Designing a minibinder against a bacterial response regulator

A phenylalanine sits where a loop of the target turns into a helix, next to a methionine and an isoleucine from another helix. Together they form an oily patch with charged residues around its edges. The target is a response regulator from an Elusimicrobiota bacterium, possibly a single domain of the full protein, and the binder is a helical miniprotein of 93 residues.

Target sequence: MSGTVLIVEDDPSIREMMQEALAAQGHSAMVAASGEEALTLLEIRPVDLVIMDLRMPGMNGVETAIAMKHRWPHRPIILCTVCEEWRVREHIGRSIQAYLPKPFTFHQLKDTVETTLAGVP

Starting binder sequence: MSEEEKEKKKREREIQYDLRELILFIKKNVLEMIYEALKKLSPEHRKRLRRLKRKVEKLARKVFKEPPSEELREEVKELFKEFKKEFREMLKQ

The two are predicted to dock like this:
């Protein structure tokens, strides 16, 4: 039914809107402002899905996504970036479960999250 | 260029990037809200959203043409507040 989503996004305005949109859709939303914070949270709190912004201060989102897949290979990750999907897949390969282009609408966010949680190709 | 000048330019590019990202996010979602409003909302609500759209388009042009400034950051913050209000109103629908 609903899922627990970890949002990794350093922009507090976009992060706030994502939390509100997901909550309105019946999901539970947790937040991290950095890859390091996200990795720390995942050690202690299970989540069903991660939405990862590739542009963040500190540990970059690509490195963070790779680290997450190494430690939790079955937890789906949605990559969120201004880069075109094919460029992202070129750098990270097939370990990405889904892609959310920036700027995204709330409809795109909803659709991508629900499709990923359902595991539908 | 001095280390202070390098750091200032880096900070300016980061601020500019953040402002552009946020204004484009707002712009795209205001357009989405207008489409939803055609189905459900009162003429008054649709009028507010169309006015917001015009504000967003005007400010987006400034954000892309001008270097970042405190005045520009404040304009984007005020627009974001207006956007949040309309988004929350839509959720009540």
């Amino acid at each position: 039914m609903s899922g627990t989503v970890l949002i990794v996004e350093d922009d507090p305005s976009i992060r706030e809107m994502m939390q509100e949109a997901l909550a309105a859709q019946g999901h539970s939303a947790m937040v991290a402002a950095s890859g390091e914070e996200a990795l720390t949270l995942l050690e202690i709190r299970p989540v069903d899905l991660v939405i990862m912004d590739l542009r963040m201060p500190g540990m970059n989102g690509v490195e963070t996504a790779i680290a997450m897949k190494h430690r939790w290979p079955h937890r789906p990750i949605i990559l969120c970036t201004v880069c075109e999907e094919w460029r992202v897949r070129e750098h990270i390969g097939r370990s990405i479960q889904a892609y959310l282009p920036k700027p995204f609408t709330f409809h795109q966010l909803k659709d991508t999250v629900e499709t990923t949680l359902a595991g539908v190709p | 260029m001095s280390e202070e000048e390098k750091e200032k330019k880096k900070r300016e590019r980061e601020i500019q990037y953040d402002l552009r990202e946020l204004i484009l996010f707002i712009k795209k979602n205001v357009l989405e809200m207008i489409y939803e409003a055609l189905k459900k909302l009162s003429p008054e609500h649709r009028k507010r959203l169309r006015r917001l759209k015009r504000k967003v388009e005007k400010l987006a042009r400034k954000v892309f043409k001008e270097p970042p400034s405190e005045e520009l950051r404040e304009e984007v913050k005020e627009l974001f507040k207006e956007f949040k209000k309309e988004f929350r109103e839509m959720l009540k629908q």

All structures here are computed, and every outcome comes from a model's rating of the predicted interface, not from an experiment.

That phenylalanine is the target's Phe106, and its neighbours are Met17 and Ile14. The binder lays its first and third helices across them. The first helix also runs along the target's loop from Lys102 to Thr105, while the third follows the target helix from Ser13 to Ala24. Each round edits the binder and compares the result with the incumbent, the best design so far.

Round 1 makes the edit F25L, which ranks lower than the starting design. The binder's Phe25, on the first helix, rests against the target's Ile14, Met17, Phe104 and Phe106. Leucine keeps the other contacts but no longer reaches Met17. It is still hydrophobic, so the likely problem is size and shape: a broad ring spans this patch better than a short, branched chain.

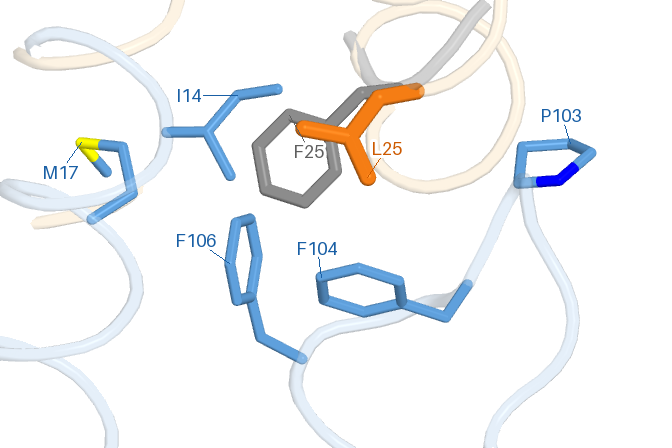
F25L beside the target's Ile14, Met17, Phe104 and Phe106, with the old side chain in gray, the new one in orange and target residues in blue. These views use one predicted model apiece and draw its polar contacts as dashes; the discussion ignores those that don't recur across predictions.

Round 2 combines L24W+F25L and is predicted to bind worse. Tryptophan at binder position 24 lies against the target's Pro103, as leucine did, and finds no new partner despite its bulk. Leu25 again misses the target's Met17. Since F25L gives a loss by itself, tryptophan need not be harmful, but it does not make up the deficit.

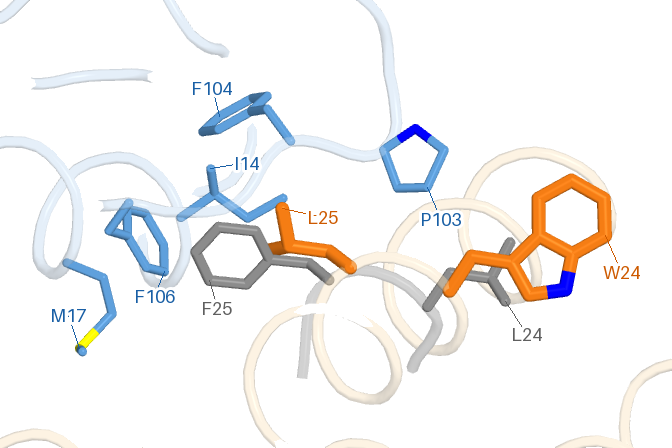
L24W+F25L near the target's Pro103, Ile14, Met17, Phe104 and Phe106.

In round 3, E14D leaves the ranking essentially unchanged. The binder's Glu14, on the first helix, only grazes the target's Arg55, whereas the shorter aspartate forms a salt bridge with it. An ion pair at the edge of a site competes with water, which may be why this one brings no predicted benefit. The edit is not kept.

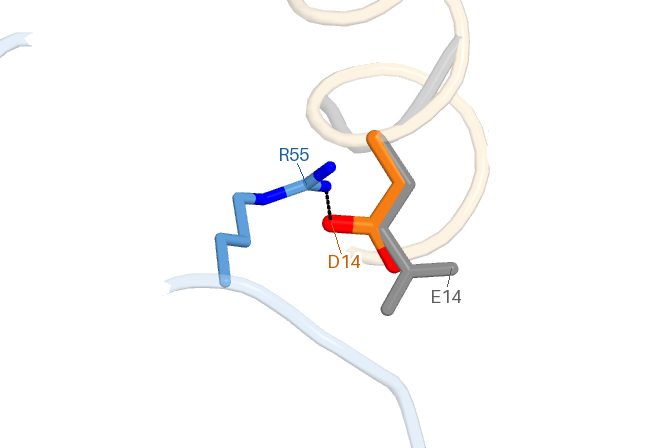
E14D and the target's Arg55.

Round 4 tries L24M, and it ranks about level with the incumbent. Leucine sits against the ring of the target's Pro103, while the more flexible methionine only brushes it. Close packing here does not seem essential, and the starting design stays in place.

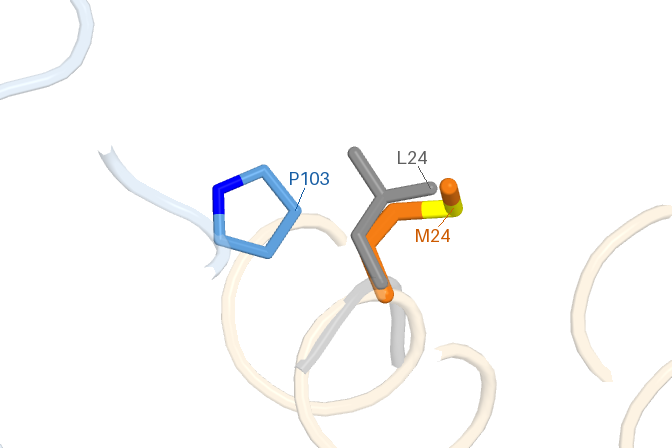
L24M next to the target's Pro103.

Round 5, E32T+R88N, brings a large predicted loss. In the incumbent, Glu32 on the first helix lies against the target's Thr105, and Arg88 on the third forms salt bridges with the target's Glu16 and Glu20. The variant cannot be placed on the target with confidence, so its contacts are unknown. A short, neutral asparagine could hardly replace arginine between those acids, but either edit may be responsible.

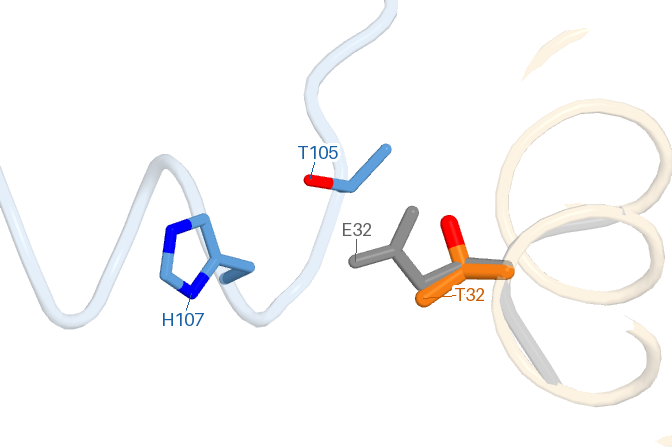
E32T near the target's Thr105 and His107, with the variant overlaid on the incumbent's pose.

With F87I in round 6, the design ranks worse. The binder's Phe87, on the third helix, covers the target's Met17, Ala21 and Phe106. Isoleucine loses Ala21, and across the interface the binder's Leu24 parts from the target's Pro103. As at position 25, a smaller aliphatic group appears to cover too little surface, and here it may also shift how the binder sits.

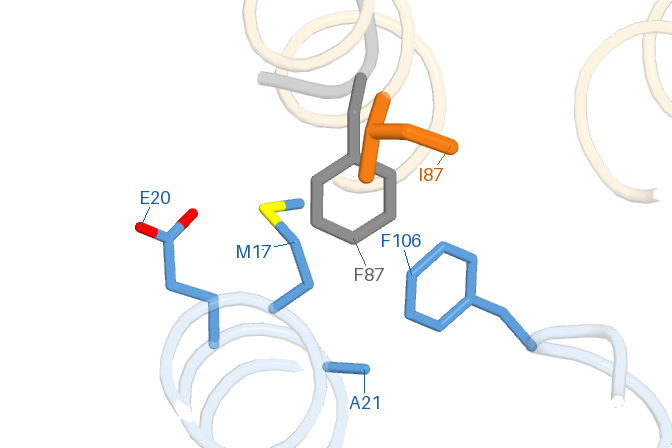
F87I among the target's Met17, Glu20, Ala21 and Phe106.

Round 7 tests F87Y, which is predicted to boost binding. Tyrosine keeps the aromatic ring and meets the same target residues, Met17, Ala21 and Phe106. Its hydroxyl may suit the border between oily surface and solvent, but no hydrogen bond from it is seen, so its contacts do not explain the gain. This design becomes the incumbent. In its model, the binder's Glu32 also hydrogen-bonds to the target's Thr105 and to the backbone of His107.

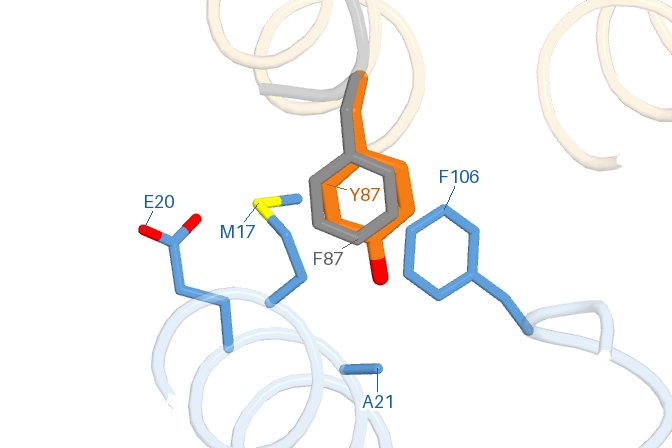
F87Y among the target's Met17, Glu20, Ala21 and Phe106.

Round 8 pairs E32M+E36D, and the result ranks lower. Methionine cannot reproduce the hydrogen bonds of Glu32, and it leaves the target's Thr105 to lean on His107. One turn further along the binder's helix, Asp36 gains a hydrogen bond to His107, where Glu36 had no lasting contact. That bond plausibly fails to repay what is lost at position 32, though this round does not separate the edits.

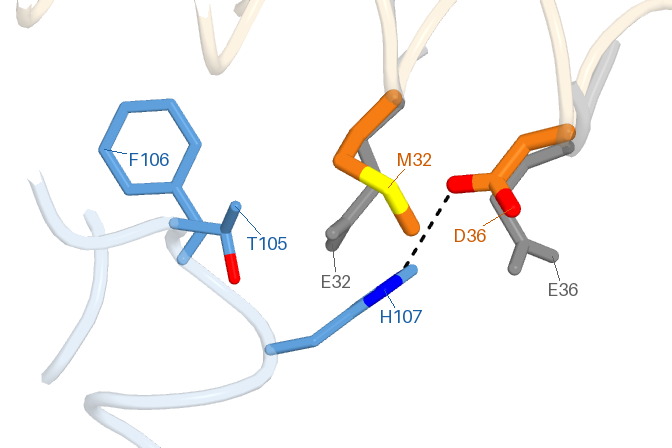
E32M+E36D beside the target's Thr105, Phe106 and His107.

The edit in round 9 is K84T, and it is predicted to bind far worse. The binder's Lys84, on the third helix, does double duty: its carbon chain lies on the target's Met17, and its amine forms a salt bridge with Glu16. Threonine keeps the Met17 contact but has neither the reach nor the charge for the bridge. The binder's Glu32 also loses its bond to the His107 backbone. This single edit suggests that a positive charge facing Glu16 matters greatly.

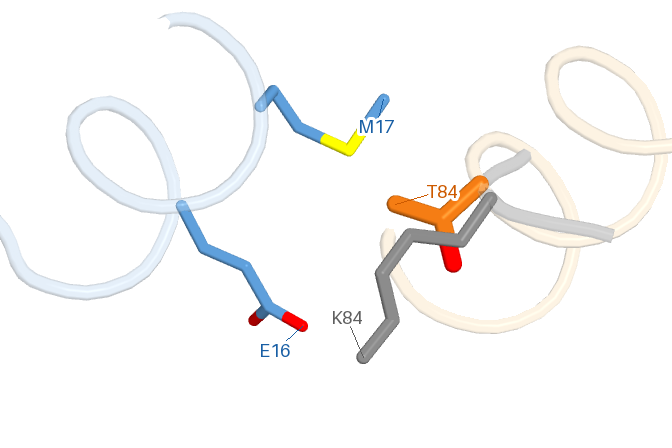
K84T with the target's Glu16 and Met17.

Round 10 introduces L24D+L79V, a predicted loss. Aspartate at binder position 24 still touches the target's Pro103, but it puts a charge against a nonpolar ring, where leucine and methionine are both tolerated. Position 79, on the third helix, has no persistent target contact before or after, so valine would have to act indirectly. The aspartate is the easier suspect, but it is not tested alone.

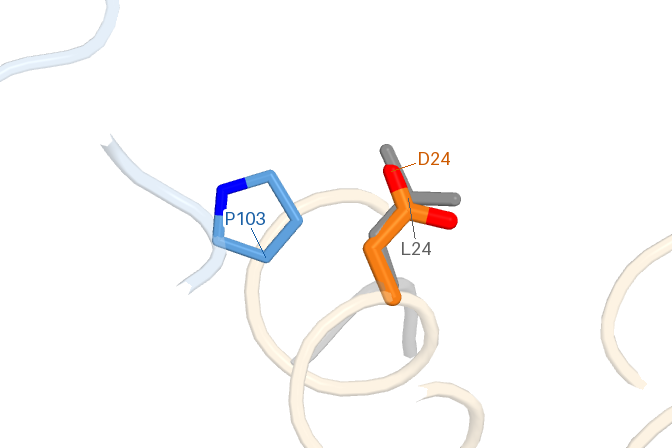
L24D next to the target's Pro103.

In round 11, E21N+V76L ranks higher. The binder's Glu21, on the first helix, touches the target's Ile14 and forms a salt bridge with Lys102, but it also lies close to the target's acidic Asp11 and Asp53. Neutral asparagine gives up the bridge and only skims Ile14 and Lys102, while removing the like-charge repulsion. Relief of that repulsion could outweigh the lost bridge.

Position 76, on the binder's third helix, has no steady contact with the target as either valine or leucine, yet it could alter the binder's own packing, so credit belongs to the pair. Elsewhere, the binder's Lys28 now touches the target's Phe104, and Lys84 settles more closely against Glu16. Both edits join F87Y in the new incumbent.

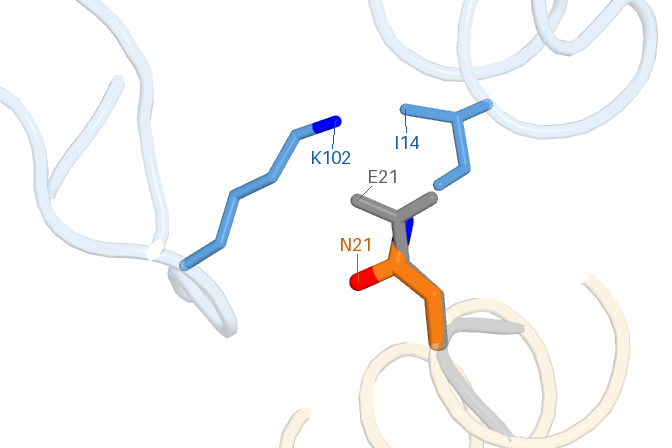
E21N near the target's Ile14 and Lys102.

Round 12 makes E32Q, which is predicted to diminish binding. Glutamine is nearly the same size as glutamate, yet it loses the hydrogen bonds to the target's Thr105 and the His107 backbone, and merely rests against His107. The site seems to prefer a carboxylate, a strong acceptor for hydroxyl and backbone NH groups near the start of a helix.

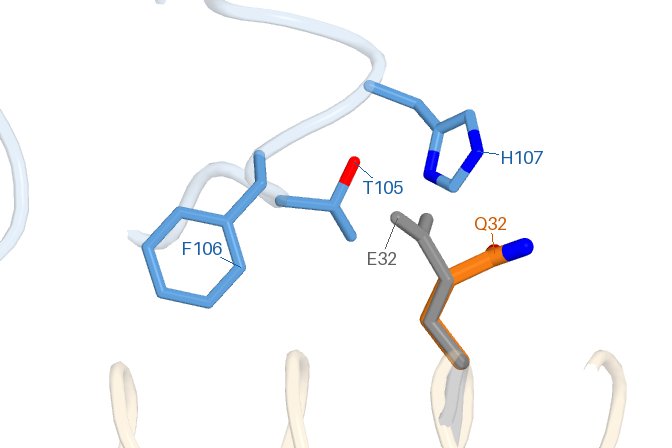
E32Q beside the target's Thr105, Phe106 and His107.

Round 13 applies E32N+R88I and ranks far lower. The binder gives up both the Glu32 carboxylate that meets the target's Thr105 and His107 and the Arg88 charge that meets Glu16 and Glu20. As in round 5, the model finds no reliable placement. Removing polar anchors from both helices may be too much, but the share due to Arg88 is unknown.

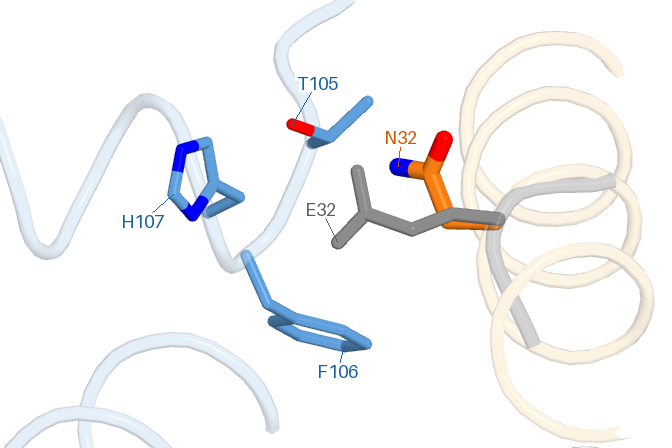
E32N near the target's Thr105, Phe106 and His107, with the variant superimposed on the incumbent's pose.

In round 14, E32M alone produces a large predicted loss. Methionine touches the target's Thr105 and His107 but hydrogen-bonds to neither. On the binder's third helix, Lys84 loosens against the target's Glu16, and Tyr87 loses Ala21. These distant changes suggest that Glu32 helps set the position of the whole binder.

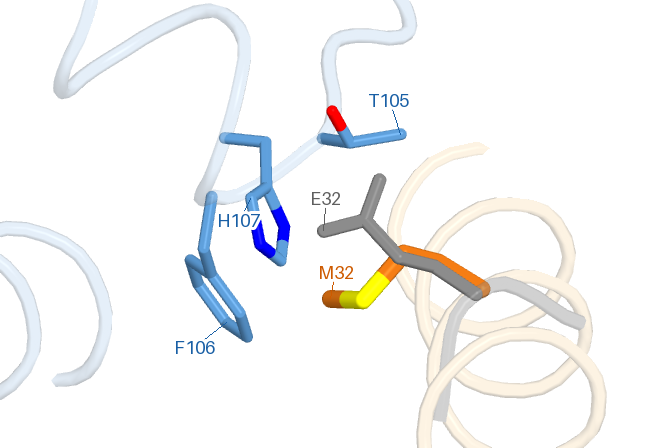
E32M beside the target's Thr105, Phe106 and His107.

Round 15 tries K28A+E32M, and it ranks about the same as the incumbent. The binder's Lys28, on the first helix, lies along the target's Pro103, Phe104 and Thr105 and hydrogen-bonds to the Pro103 backbone. Alanine retains only a touch on Pro103. However, Met32 now reaches the target's Phe106 as well as Thr105 and His107, and the binder's Glu36 gains contact and a hydrogen bond with His107.

Comparison with round 14 shows that K28A offsets the predicted cost of E32M, perhaps by making room for a different fit along the loop. The pair offers no advantage over the incumbent and is not carried forward.

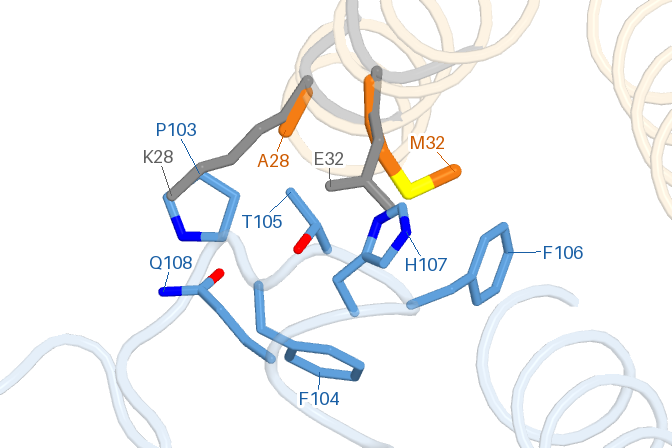
K28A+E32M along the target's Pro103 to Gln108.

Round 16 uses K28A+E32Q, which ranks worse. Ala28 again touches only the target's Pro103, and Gln32 rests on Thr105 without the hydrogen bonds of glutamate or the Phe106 contact of methionine. The binder's Asp18 also comes near the target's Asp10, a like charge. The compensation from alanine therefore seems to depend on which residue occupies position 32.

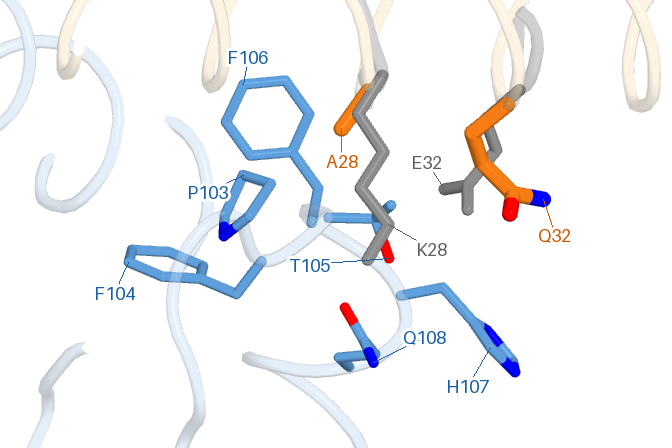
K28A+E32Q along the target's Pro103 to Gln108.

Round 17 makes F80L+Y87K and is predicted to bind much worse. In the incumbent, Phe80 on the third helix covers the target's Ser13 and Met17, and Tyr87 covers Met17, Ala21 and Phe106. The variant yields no trustworthy arrangement of the complex. It removes both rings and places a charge at a position facing the oily patch. Either change could be costly, and their effects cannot be separated.

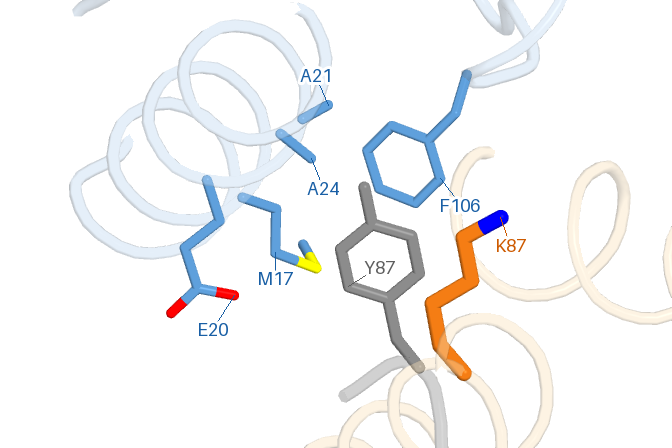
Y87K near the target's Met17, Glu20, Ala21, Ala24 and Phe106, with the variant overlaid on the incumbent's pose.

The best design overall is the incumbent from round 11, carrying E21N+V76L+F87Y. It ranks better than the starting design, and its interface is predicted with confidence.

Final binder sequence: MSEEEKEKKKREREIQYDLRNLILFIKKNVLEMIYEALKKLSPEHRKRLRRLKRKVEKLARKVFKEPPSEELREELKELFKEFKKEYREMLKQ

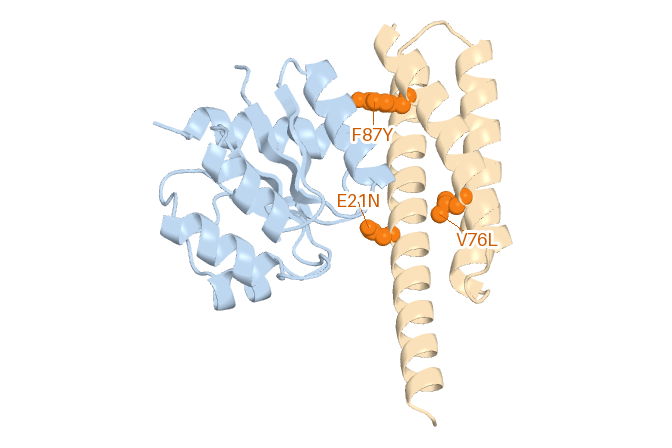
The whole final complex, with the target in pale blue, the binder in pale orange and side chains that differ from the start as orange spheres.

For this target, the predictions favor aromatic rings over the patch formed by Ile14, Met17, Phe104 and Phe106. That means phenylalanine at binder position 25 and tyrosine, ahead of phenylalanine, at 87. The binder's Phe80 and Phe83 also cover Met17, although neither is tested alone. Facing the target's acidic helix, the predictions favor long, positive side chains, clearly for Lys84 against Glu16 and more tentatively for Arg88 against Glu16 and Glu20.

Along the target's loop, they favor glutamate at binder position 32 to bond with Thr105 and His107, with Lys28 and Asn29 holding the loop's backbone. Methionine at 32 keeps pace only alongside alanine at 28. Leucine or methionine serves at binder position 24, and a neutral residue at 21, accompanied by Leu76, is preferred near the target's Asp11 and Asp53. The changes to avoid are shrinking the central rings, stripping the charged anchors and, less certainly, putting charge on nonpolar surface.